Client: A tyrosine on a loop marks this site on the target, a Bacteroidota thiopurine S-methyltransferase. How does my minibinder sit against it?

The target sequence: MNLSADAWDERYTNNDIAWDLGEVSSPLKAYFDQLENKEIKILIPGGGNSHEAAYLFENGFKNIWVVDLSETAIGNIQKRIPEFPPSQLIQGDFFNMDDVFDLIIEQTFFCAINPNLRADYTTKMHHLLKSKGKLVGVLFNVPLNTNKPPFGGDKSEYLEYFKPFFIIKKMEACYNSFGNRKGRELFVILRSK

The starting design: NREEIREAEAKMRDLKQKLLTIPDDDDDDDEGAVERRRRRRMRLRAELMFYERIYMYLVRQSQ

Structure prediction before any mutation:
């Protein structure tokens, strides 16, 4: 299966994006609405069309960074929000980033990478977060595909990846997941050690 | 009324999610931030109880 930048870009070009809700994820909206400090530096990796980035920007968060392999997905964000700083929309590989963030938002990226990269994802997230920075998002808690995205998983597997590098503040079933995601998502709040 | 029942249910789910994700008090917070967070938690709980009562009333009305 091809998980290259070109393959992902082709999916966005062809609108083959069933994972895209068309709006900010309901569990994440509930979290974002409670954030008081609008100055924090936020990364959204594998953001795709990133309705989360749009929502945060529209609500006064100025220091939002998106990285995605797909140039088309990045371009879609810029079209929706002409005012979004272009330097903060990065077409590139998350695993090659080198920066420091206060908060990283996970939605539909973990399930999109090759599962054998999940350990590398964890160490990279730890590297990109300041001391006590947070990884916050949603992870699927059900079996999904085994040979193409989305890849599934469960809480016990995720704890094994994250516990060496993170304090698990929350890893619980979401209450307000949208549509067919009901009962299938864990909300995670992980603090970098 | 089925629409009203759905709206109450959705509101309850959103309030539960907010309660789940309210930030911790143990970071580098000053006393003001801690107190604001405590008041927010109390308000969210009260609001959830309010919608739970509305939901119960609407379900009874639909029988």
């Amino acid at each position: 299966m091809n998980l290259s930048a070109d393959a992902w870009d082709e999916r966005y070009t062809n609108n083959d994006i069933a994972w895209d809700l068309g709006e900010v994820s309901s569990p994440l909206k509930a979290y974002f609405d409670q954030l008081e400090n609008k100055e924090i530096k936020i990364l959204i990796p594998g953001g795709g069309n990133s309705h989360e980035a749009a929502y945060l920007f529209e609500n006064g968060f100025k220091n939002i960074w998106v990285v995605d392999l797909s140039e088309t997905a990045i371009g879609n964000i810029q079209k929706r929000i002409p005012e979004f700083p272009p330097s903060q929309l990065i077409q590139g590989d998350f695993f090659n980033m080198d920066d420091v963030f206060d908060l990283i938002i996970e939605q539909t990226f973990f399930c999109a990478i090759n599962p054998n990269l999940r350990a590398d994802y964890t160490t990279k997230m730890h590297h990109l977060l300041k001391s006590k920075g947070k990884l916050v998002g949603v992870l699927f808690n059900v079996p999904l595909n085994t040979n193409k995205p989305p890849f599934g998983g469960d809480k016990s597997e995720y704890l094994e990846y994250f516990k060496p590098f993170f304090i698990i503040k929350k890893m619980e079933a979401c209450y307000n997941s949208f549509g067919n995601r009901k009962g299938r998502e864990l909300f995670v709040i992980l603090r970098s050690k | 009324n089925r629409e009203e029942i759905r709206e109450a249910e959705a509101k309850m789910r959103d309030l539960k999610q907010k309660l789940l994700t309210i930030p911790d008090d143990d970071d580098d917070d000053d006393e003001g931030a801690v107190e604001r967070r405590r008041r927010r938690r109390m308000r969210l709980r009260a609001e959830l109880m309010f919608y739970e009562r509305i939901y119960m009333y609407l379900v009874r009305q639909s029988q």

Consultant: The structures and outcomes here are all computed predictions, so experiments might tell a different story. The binder's first helix lies across the target's loop residues Tyr175 and Asn176 and reaches a target helix bearing Ala30, Tyr31 and Gln34. An acidic binder loop then faces the target's Lys134, Lys169 and Arg191, while the second helix meets target Gln34 and Glu36.

Client: What does Asp14→His/Leu20→Asp/Arg36→Tyr do to the binder?

Consultant: It ranks far worse than the start. In the first helix, Asp14 normally hydrogen-bonds to target Asn176 and Leu20 rests against target Lys170, Glu172 and Tyr175; in the second, Arg36 pairs with target Glu36. An acid beside Glu172 may be repelled, but the variant has no reliable pose to check.

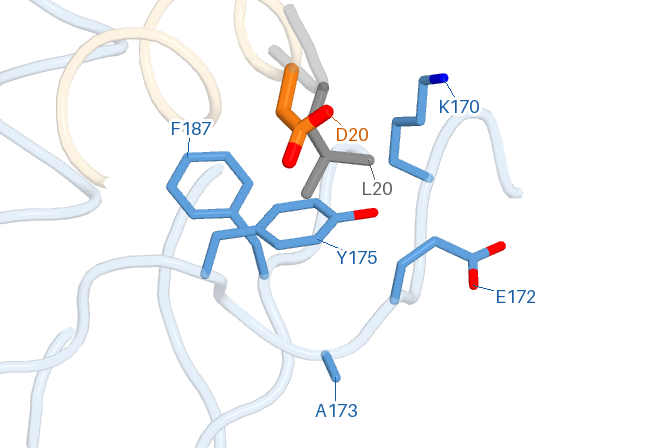
Leu20→Asp is overlaid on the earlier pose, with the old side chain gray, the new one orange and target residues including Glu172 and Tyr175 blue. Dashes in these pictures mark polar contacts in a single prediction; some don't hold up in repeat predictions, and the text doesn't count them.

Client: And Gln17→Tyr/Thr21→Tyr/Asp24→Trp?

Consultant: This is a far poorer predicted binder than the start. Gln17 originally hydrogen-bonds to the backbone of target Tyr175, Thr21 nestles against target Tyr31 and Phe187, and loop residue Asp24 pairs with target Lys169. Three aromatic side chains may not fit, though their placement is uncertain.

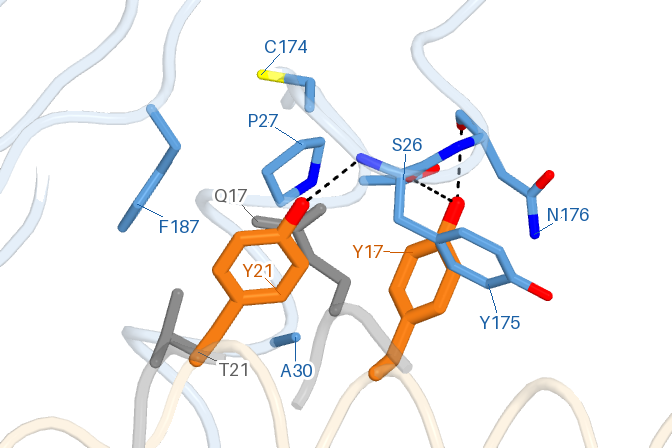
Thr21→Tyr and Gln17→Tyr appear with target Ala30, Tyr175 and Phe187.

Client: How about Asp14→Ala/Gln17→Phe/Lys18→Glu?

Consultant: Against the start it ranks far worse, with no dependable binding geometry. Alanine and phenylalanine cannot supply the side-chain hydrogen bonds to the target loop, and glutamate reverses the charge beside target Ala30 and Gln34. Any of these could contribute.

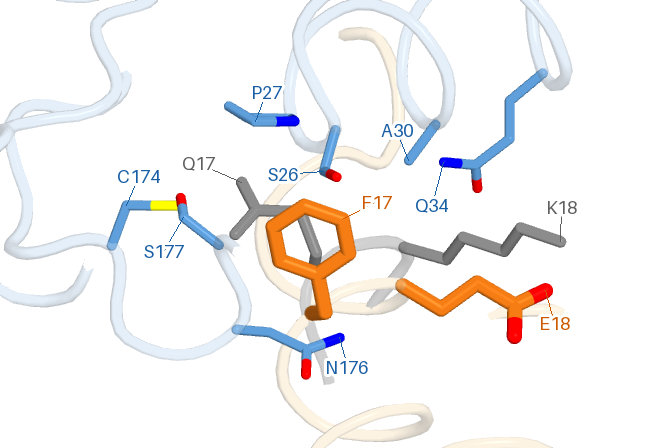
Gln17→Phe and Lys18→Glu are shown with target Pro27, Ala30 and Gln34.

Client: What about Gln17→Asp alone?

Consultant: That single mutation ranks far worse than the start and leaves the pose unresolved. Besides its hydrogen bond, glutamine fits among target Pro27, Ala30, Cys174 and Asn176. Aspartate is shorter, charged and lacks a side-chain donor, so I infer that this niche prefers a longer, neutral amide.

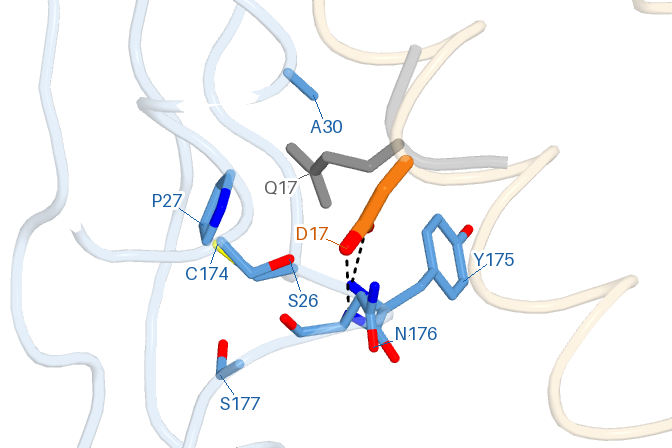
Gln17→Asp is drawn with target Pro27, Cys174, Tyr175 and Asn176.

Client: How does Ala10→Glu/Ile22→Leu/Gln61→Arg fare?

Consultant: It ranks worse than the start. Helix positions 10 and 61 make no lasting target contact either way, while Leu22 in the loop leans on target Gln34, which isoleucine only grazes. However, binder Arg13 and Asp14 lose their hold on target Asn176, for no evident local reason.

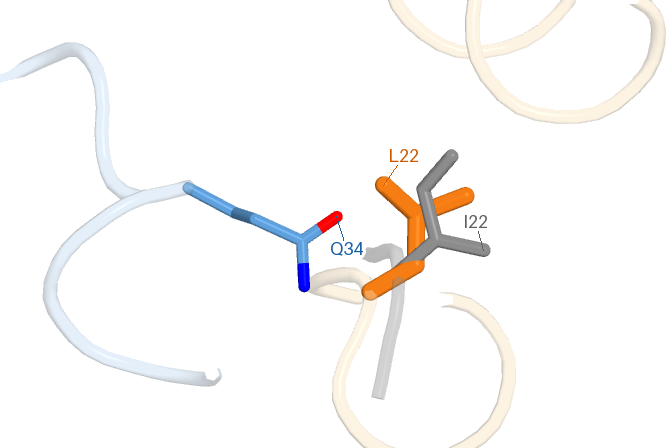
Ile22→Leu appears beside target Gln34.

Client: And Leu20→Tyr/Asp24→Glu/Asp27→Ser?

Consultant: The result is a far poorer predicted binder than the start, and it cannot be placed with confidence. Serine lacks the charge that pairs Asp27 with target Lys134 and Arg191, glutamate lengthens the acid facing target Lys169, and tyrosine adds bulk beside target Tyr175. Their effects cannot be separated.

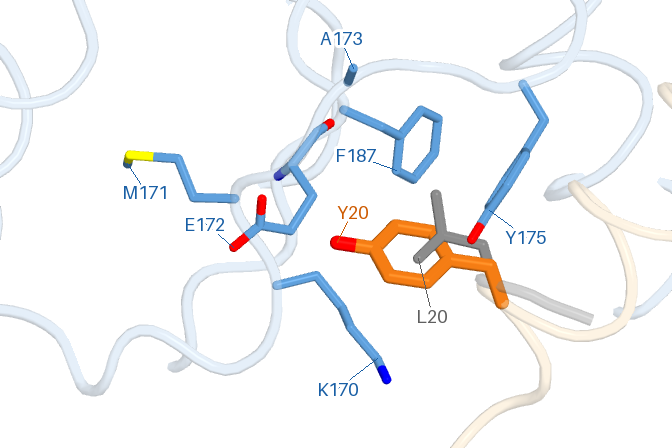
Leu20→Tyr is shown with target Lys170, Glu172 and Tyr175.

Client: What happens with Lys18→Asp?

Consultant: It ranks worse than the start. The residue's backbone still hydrogen-bonds to target Gln34, but its packing against target Ala30 and Gln34 disappears, probably because aspartate lacks lysine's long carbon chain. Despite new contacts elsewhere, binder Arg13 and Asp14 also let go of target Asn176.

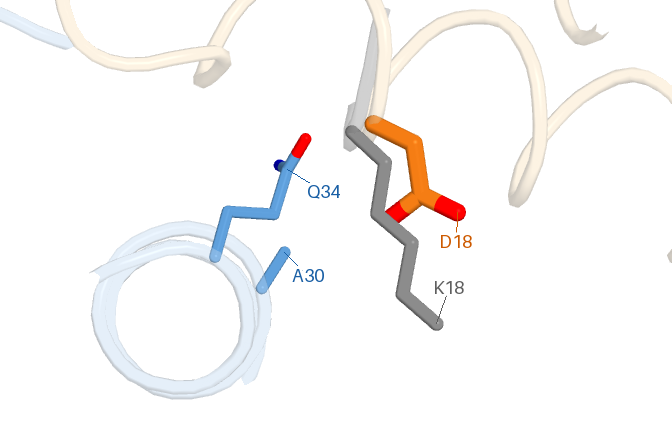
Lys18→Asp is drawn with target Ala30 and Gln34.

Client: What of Arg13→Tyr/Asp24→Glu/Arg40→Tyr?

Consultant: This variant ranks far worse than the start. Arg13 ordinarily lies against target Tyr175 and Asn176, Asp24 against target Lys169, and Arg40, from the second helix, against target Gln34. Rigid rings or a longer acid might upset that fit, but no trustworthy pose emerges.

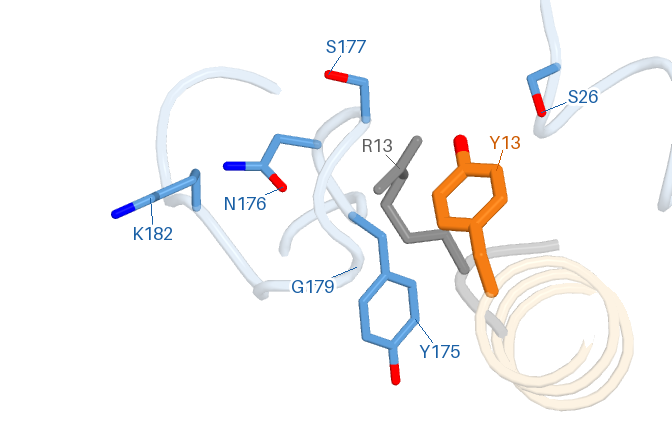
Arg13→Tyr appears with target Tyr175, Asn176 and Lys182.

Client: And Asp14→His by itself?

Consultant: It is a poorer predicted binder than the start. The hydrogen bond to target Asn176 goes, and histidine finds no stable partner. Binder Arg13 leaves Asn176 too. Binder Gln17 and Leu20 gain some contacts, but apparently not enough to replace the aspartate's anchoring.

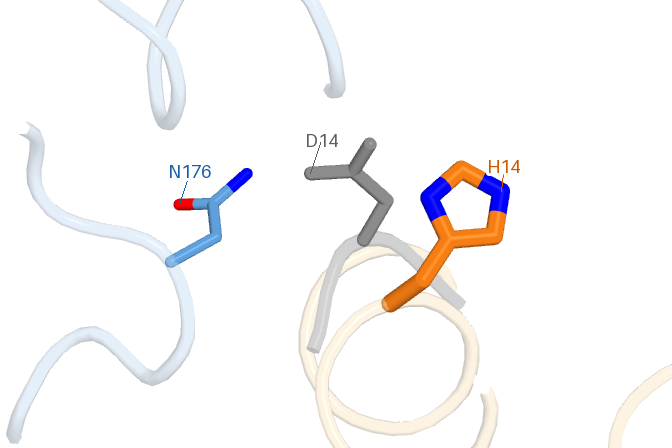
Asp14→His is shown with target Asn176.

Client: How does Arg13→Ala compare?

Consultant: It ranks better than the start and becomes the best design so far, so Ala13 carries forward. Alanine still touches target Asn176, gives up target Tyr175, and removes a positive charge near target Lys182. Relief of that repulsion plausibly outweighs the losses, which include binder Asp26's salt bridge to target Lys169. The earlier Tyr13 also removes the charge, but comes with bulk and other mutations.

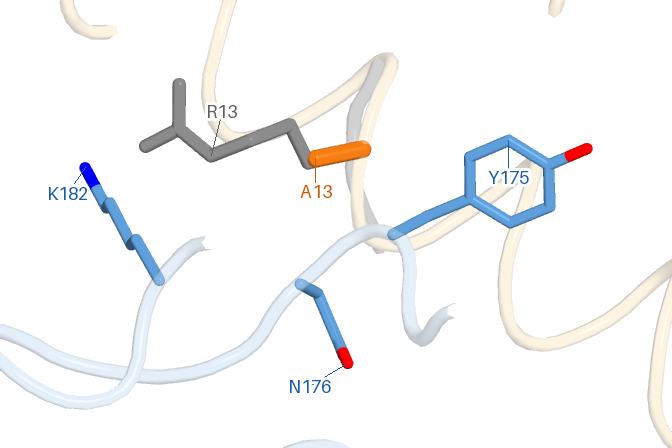
Arg13→Ala is drawn with target Tyr175, Asn176 and Lys182.

Client: What does Asp14→Val/Lys16→Gln/Leu20→Phe do on that background?

Consultant: It ranks far worse than the best design so far. Gln16 keeps lysine's contact with target Tyr175, and Phe20 keeps leucine's neighbours while adding a backbone hydrogen bond to target Lys170. Valine, though, cannot hydrogen-bond to target Asn176, and binder Gln17 loses target Cys174. These changes may not fully explain so large a drop.

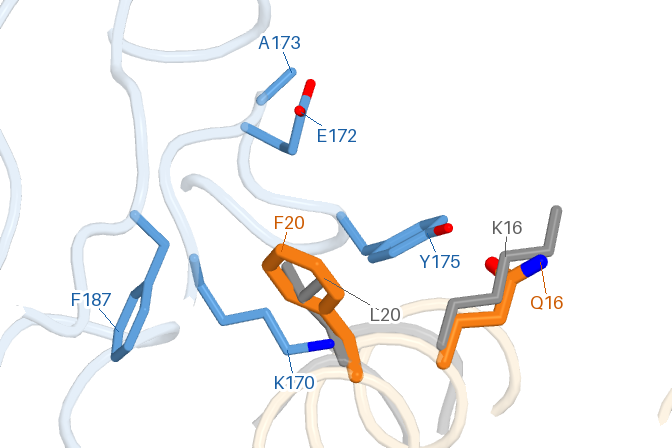
Leu20→Phe and Lys16→Gln appear with target Lys170, Glu172 and Tyr175.

Client: And Leu20→Arg/Pro23→His/Asp26→Gln?

Consultant: That is a far poorer predicted binder than the Ala13 design, with no convincing pose. Arginine puts a charge where leucine packs beside target Lys170, and histidine replaces a rigid loop proline resting on target Gln34; either could hurt. Asp26 only brushes the target beforehand.

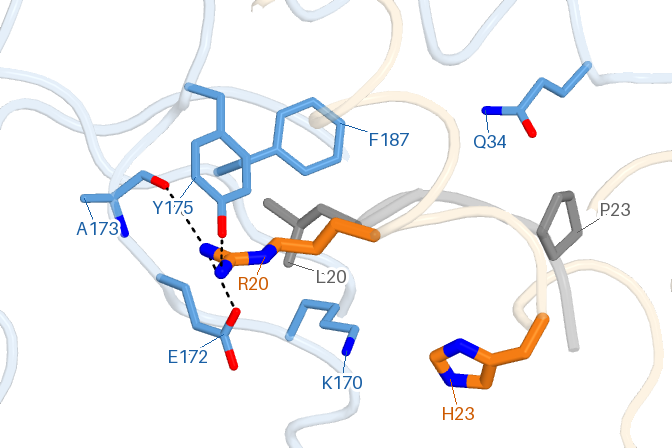
Leu20→Arg and Pro23→His are shown with target Gln34, Lys170 and Tyr175.

Client: How about Ala13→Gln/Lys18→Thr/Thr21→Trp?

Consultant: Compared with the best design so far, it ranks far worse. Thr21 is enclosed by target Tyr31, Phe187 and Ile189, where tryptophan may be too large. The other mutations lengthen the side chain at target Asn176 and shorten the one at target Ala30. Without a credible pose, the cause stays open.

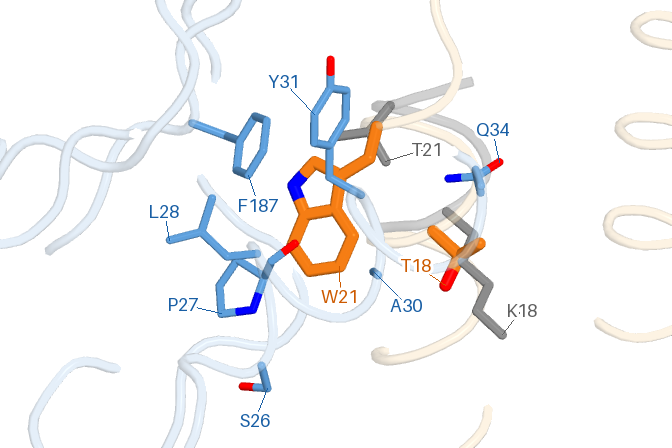
Thr21→Trp and Lys18→Thr are overlaid on the earlier pose, with target Ala30, Tyr31, Gln34 and Phe187.

Client: What comes of Thr21→Ala/Ala33→Tyr/Arg37→Leu?

Consultant: It is a better predicted binder, and all three mutations join Ala13 in the best design so far. Ala21 gives up threonine's hydrogen bond to target Gln34 and contact with target Ile189, settling against target Ala30, Tyr31 and Phe187. In the second helix, Tyr33 newly reaches target Glu36, while position 37 stays off the interface. Binder Leu20 gains target Phe187, and binder Asp27 a salt bridge to target Arg191. A smaller residue at 21 may seat the helix more snugly, but no mutation can take sole credit.

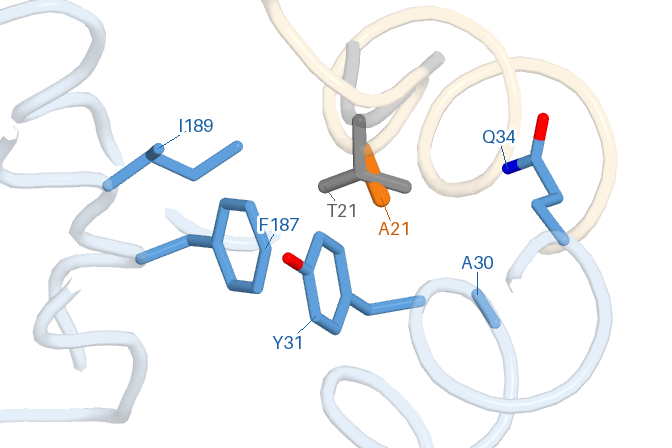
Thr21→Ala is drawn with target Ala30, Tyr31 and Phe187.

Client: And Asp24→Gln/Arg40→Asn/Glu47→Asp?

Consultant: This ranks better than the best design so far and replaces it, with all three mutations kept. Where aspartate touches only target Lys169, Gln24 also reaches target Lys170 and Ile189. Asn40 retains a hydrogen bond to target Gln34 but drops arginine's other contacts, including a salt bridge to target Glu36. Position 47 has no regular target partner. The longer, neutral side chain at 24 may suit the target's strands, though its effect is not isolated.

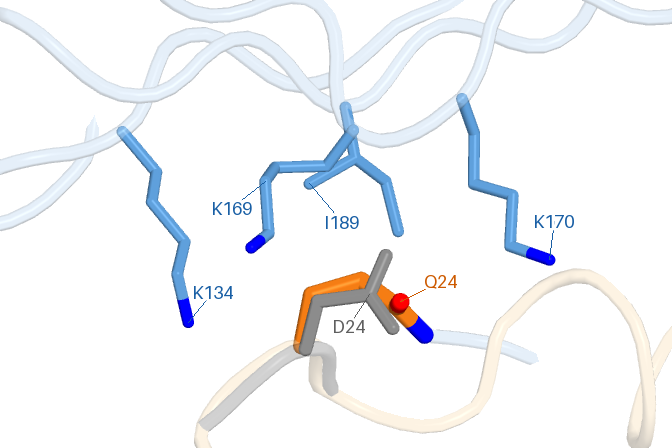
Asp24→Gln appears with target Lys169, Lys170 and Ile189.

Client: What about Asp14→Glu/Asp27→Leu/Leu44→Glu?

Consultant: It ranks far worse than the best design so far, and its docking is uncertain. Leucine cannot keep Asp27's salt bridge to target Arg191, and glutamate may overshoot Asp14's hydrogen bond to target Asn176. Leu44, in the second helix, only skims target Gln34 beforehand.

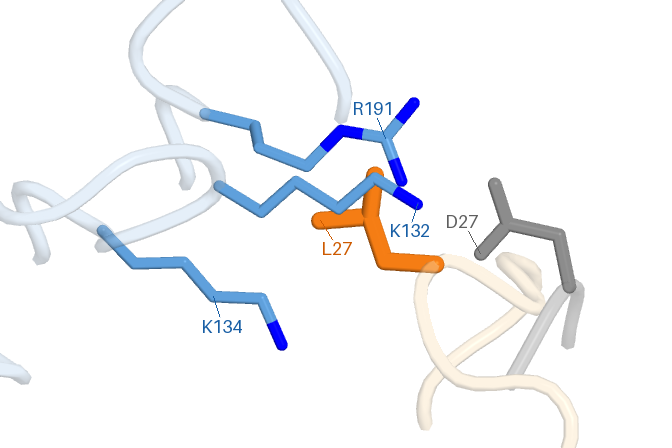
Asp27→Leu is overlaid on the earlier pose, with target Lys132, Lys134 and Arg191.

Client: Which design is best overall?

Consultant: The one carrying Arg13→Ala/Thr21→Ala/Asp24→Gln/Ala33→Tyr/Arg37→Leu/Arg40→Asn/Glu47→Asp. It ranks far better than the start and has a confidently predicted interface.

Its sequence: NREEIREAEAKMADLKQKLLAIPQDDDDDDEGYVERLRRNRMRLRADLMFYERIYMYLVRQSQ

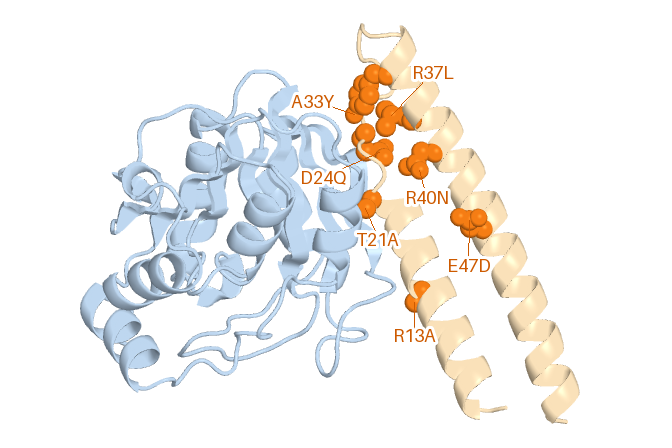
The whole final complex shows the target in pale blue and the binder in pale orange, with side chains that differ from the start as orange spheres.

Client: So what does this target want from a binder?

Consultant: The predictions favor a first helix anchored to the target loop by two polar side chains: Asp14 bonding to target Asn176, and Gln17 to the backbone of target Tyr175. Single mutations support both, along with a long side chain at binder position 18 and a small, uncharged one at 13, near target Lys182.

With less certainty, since the evidence comes from combined mutations, they favor leucine at 20 and alanine at 21 against target Phe187, glutamine at 24 along the target's strands, and loop acids at 25 and 27 facing target Lys134 and Arg191. From the second helix, Tyr33 and Arg36 meet target Glu36, and Asn40 bonds to target Gln34.

They argue against aspartate at binder positions 17 or 18, and against replacing Asp14. Every variant with an aromatic ring at 17, 20 or 21, a charge at 20, or no acid at 27 also ranks far worse, although each carries other mutations too.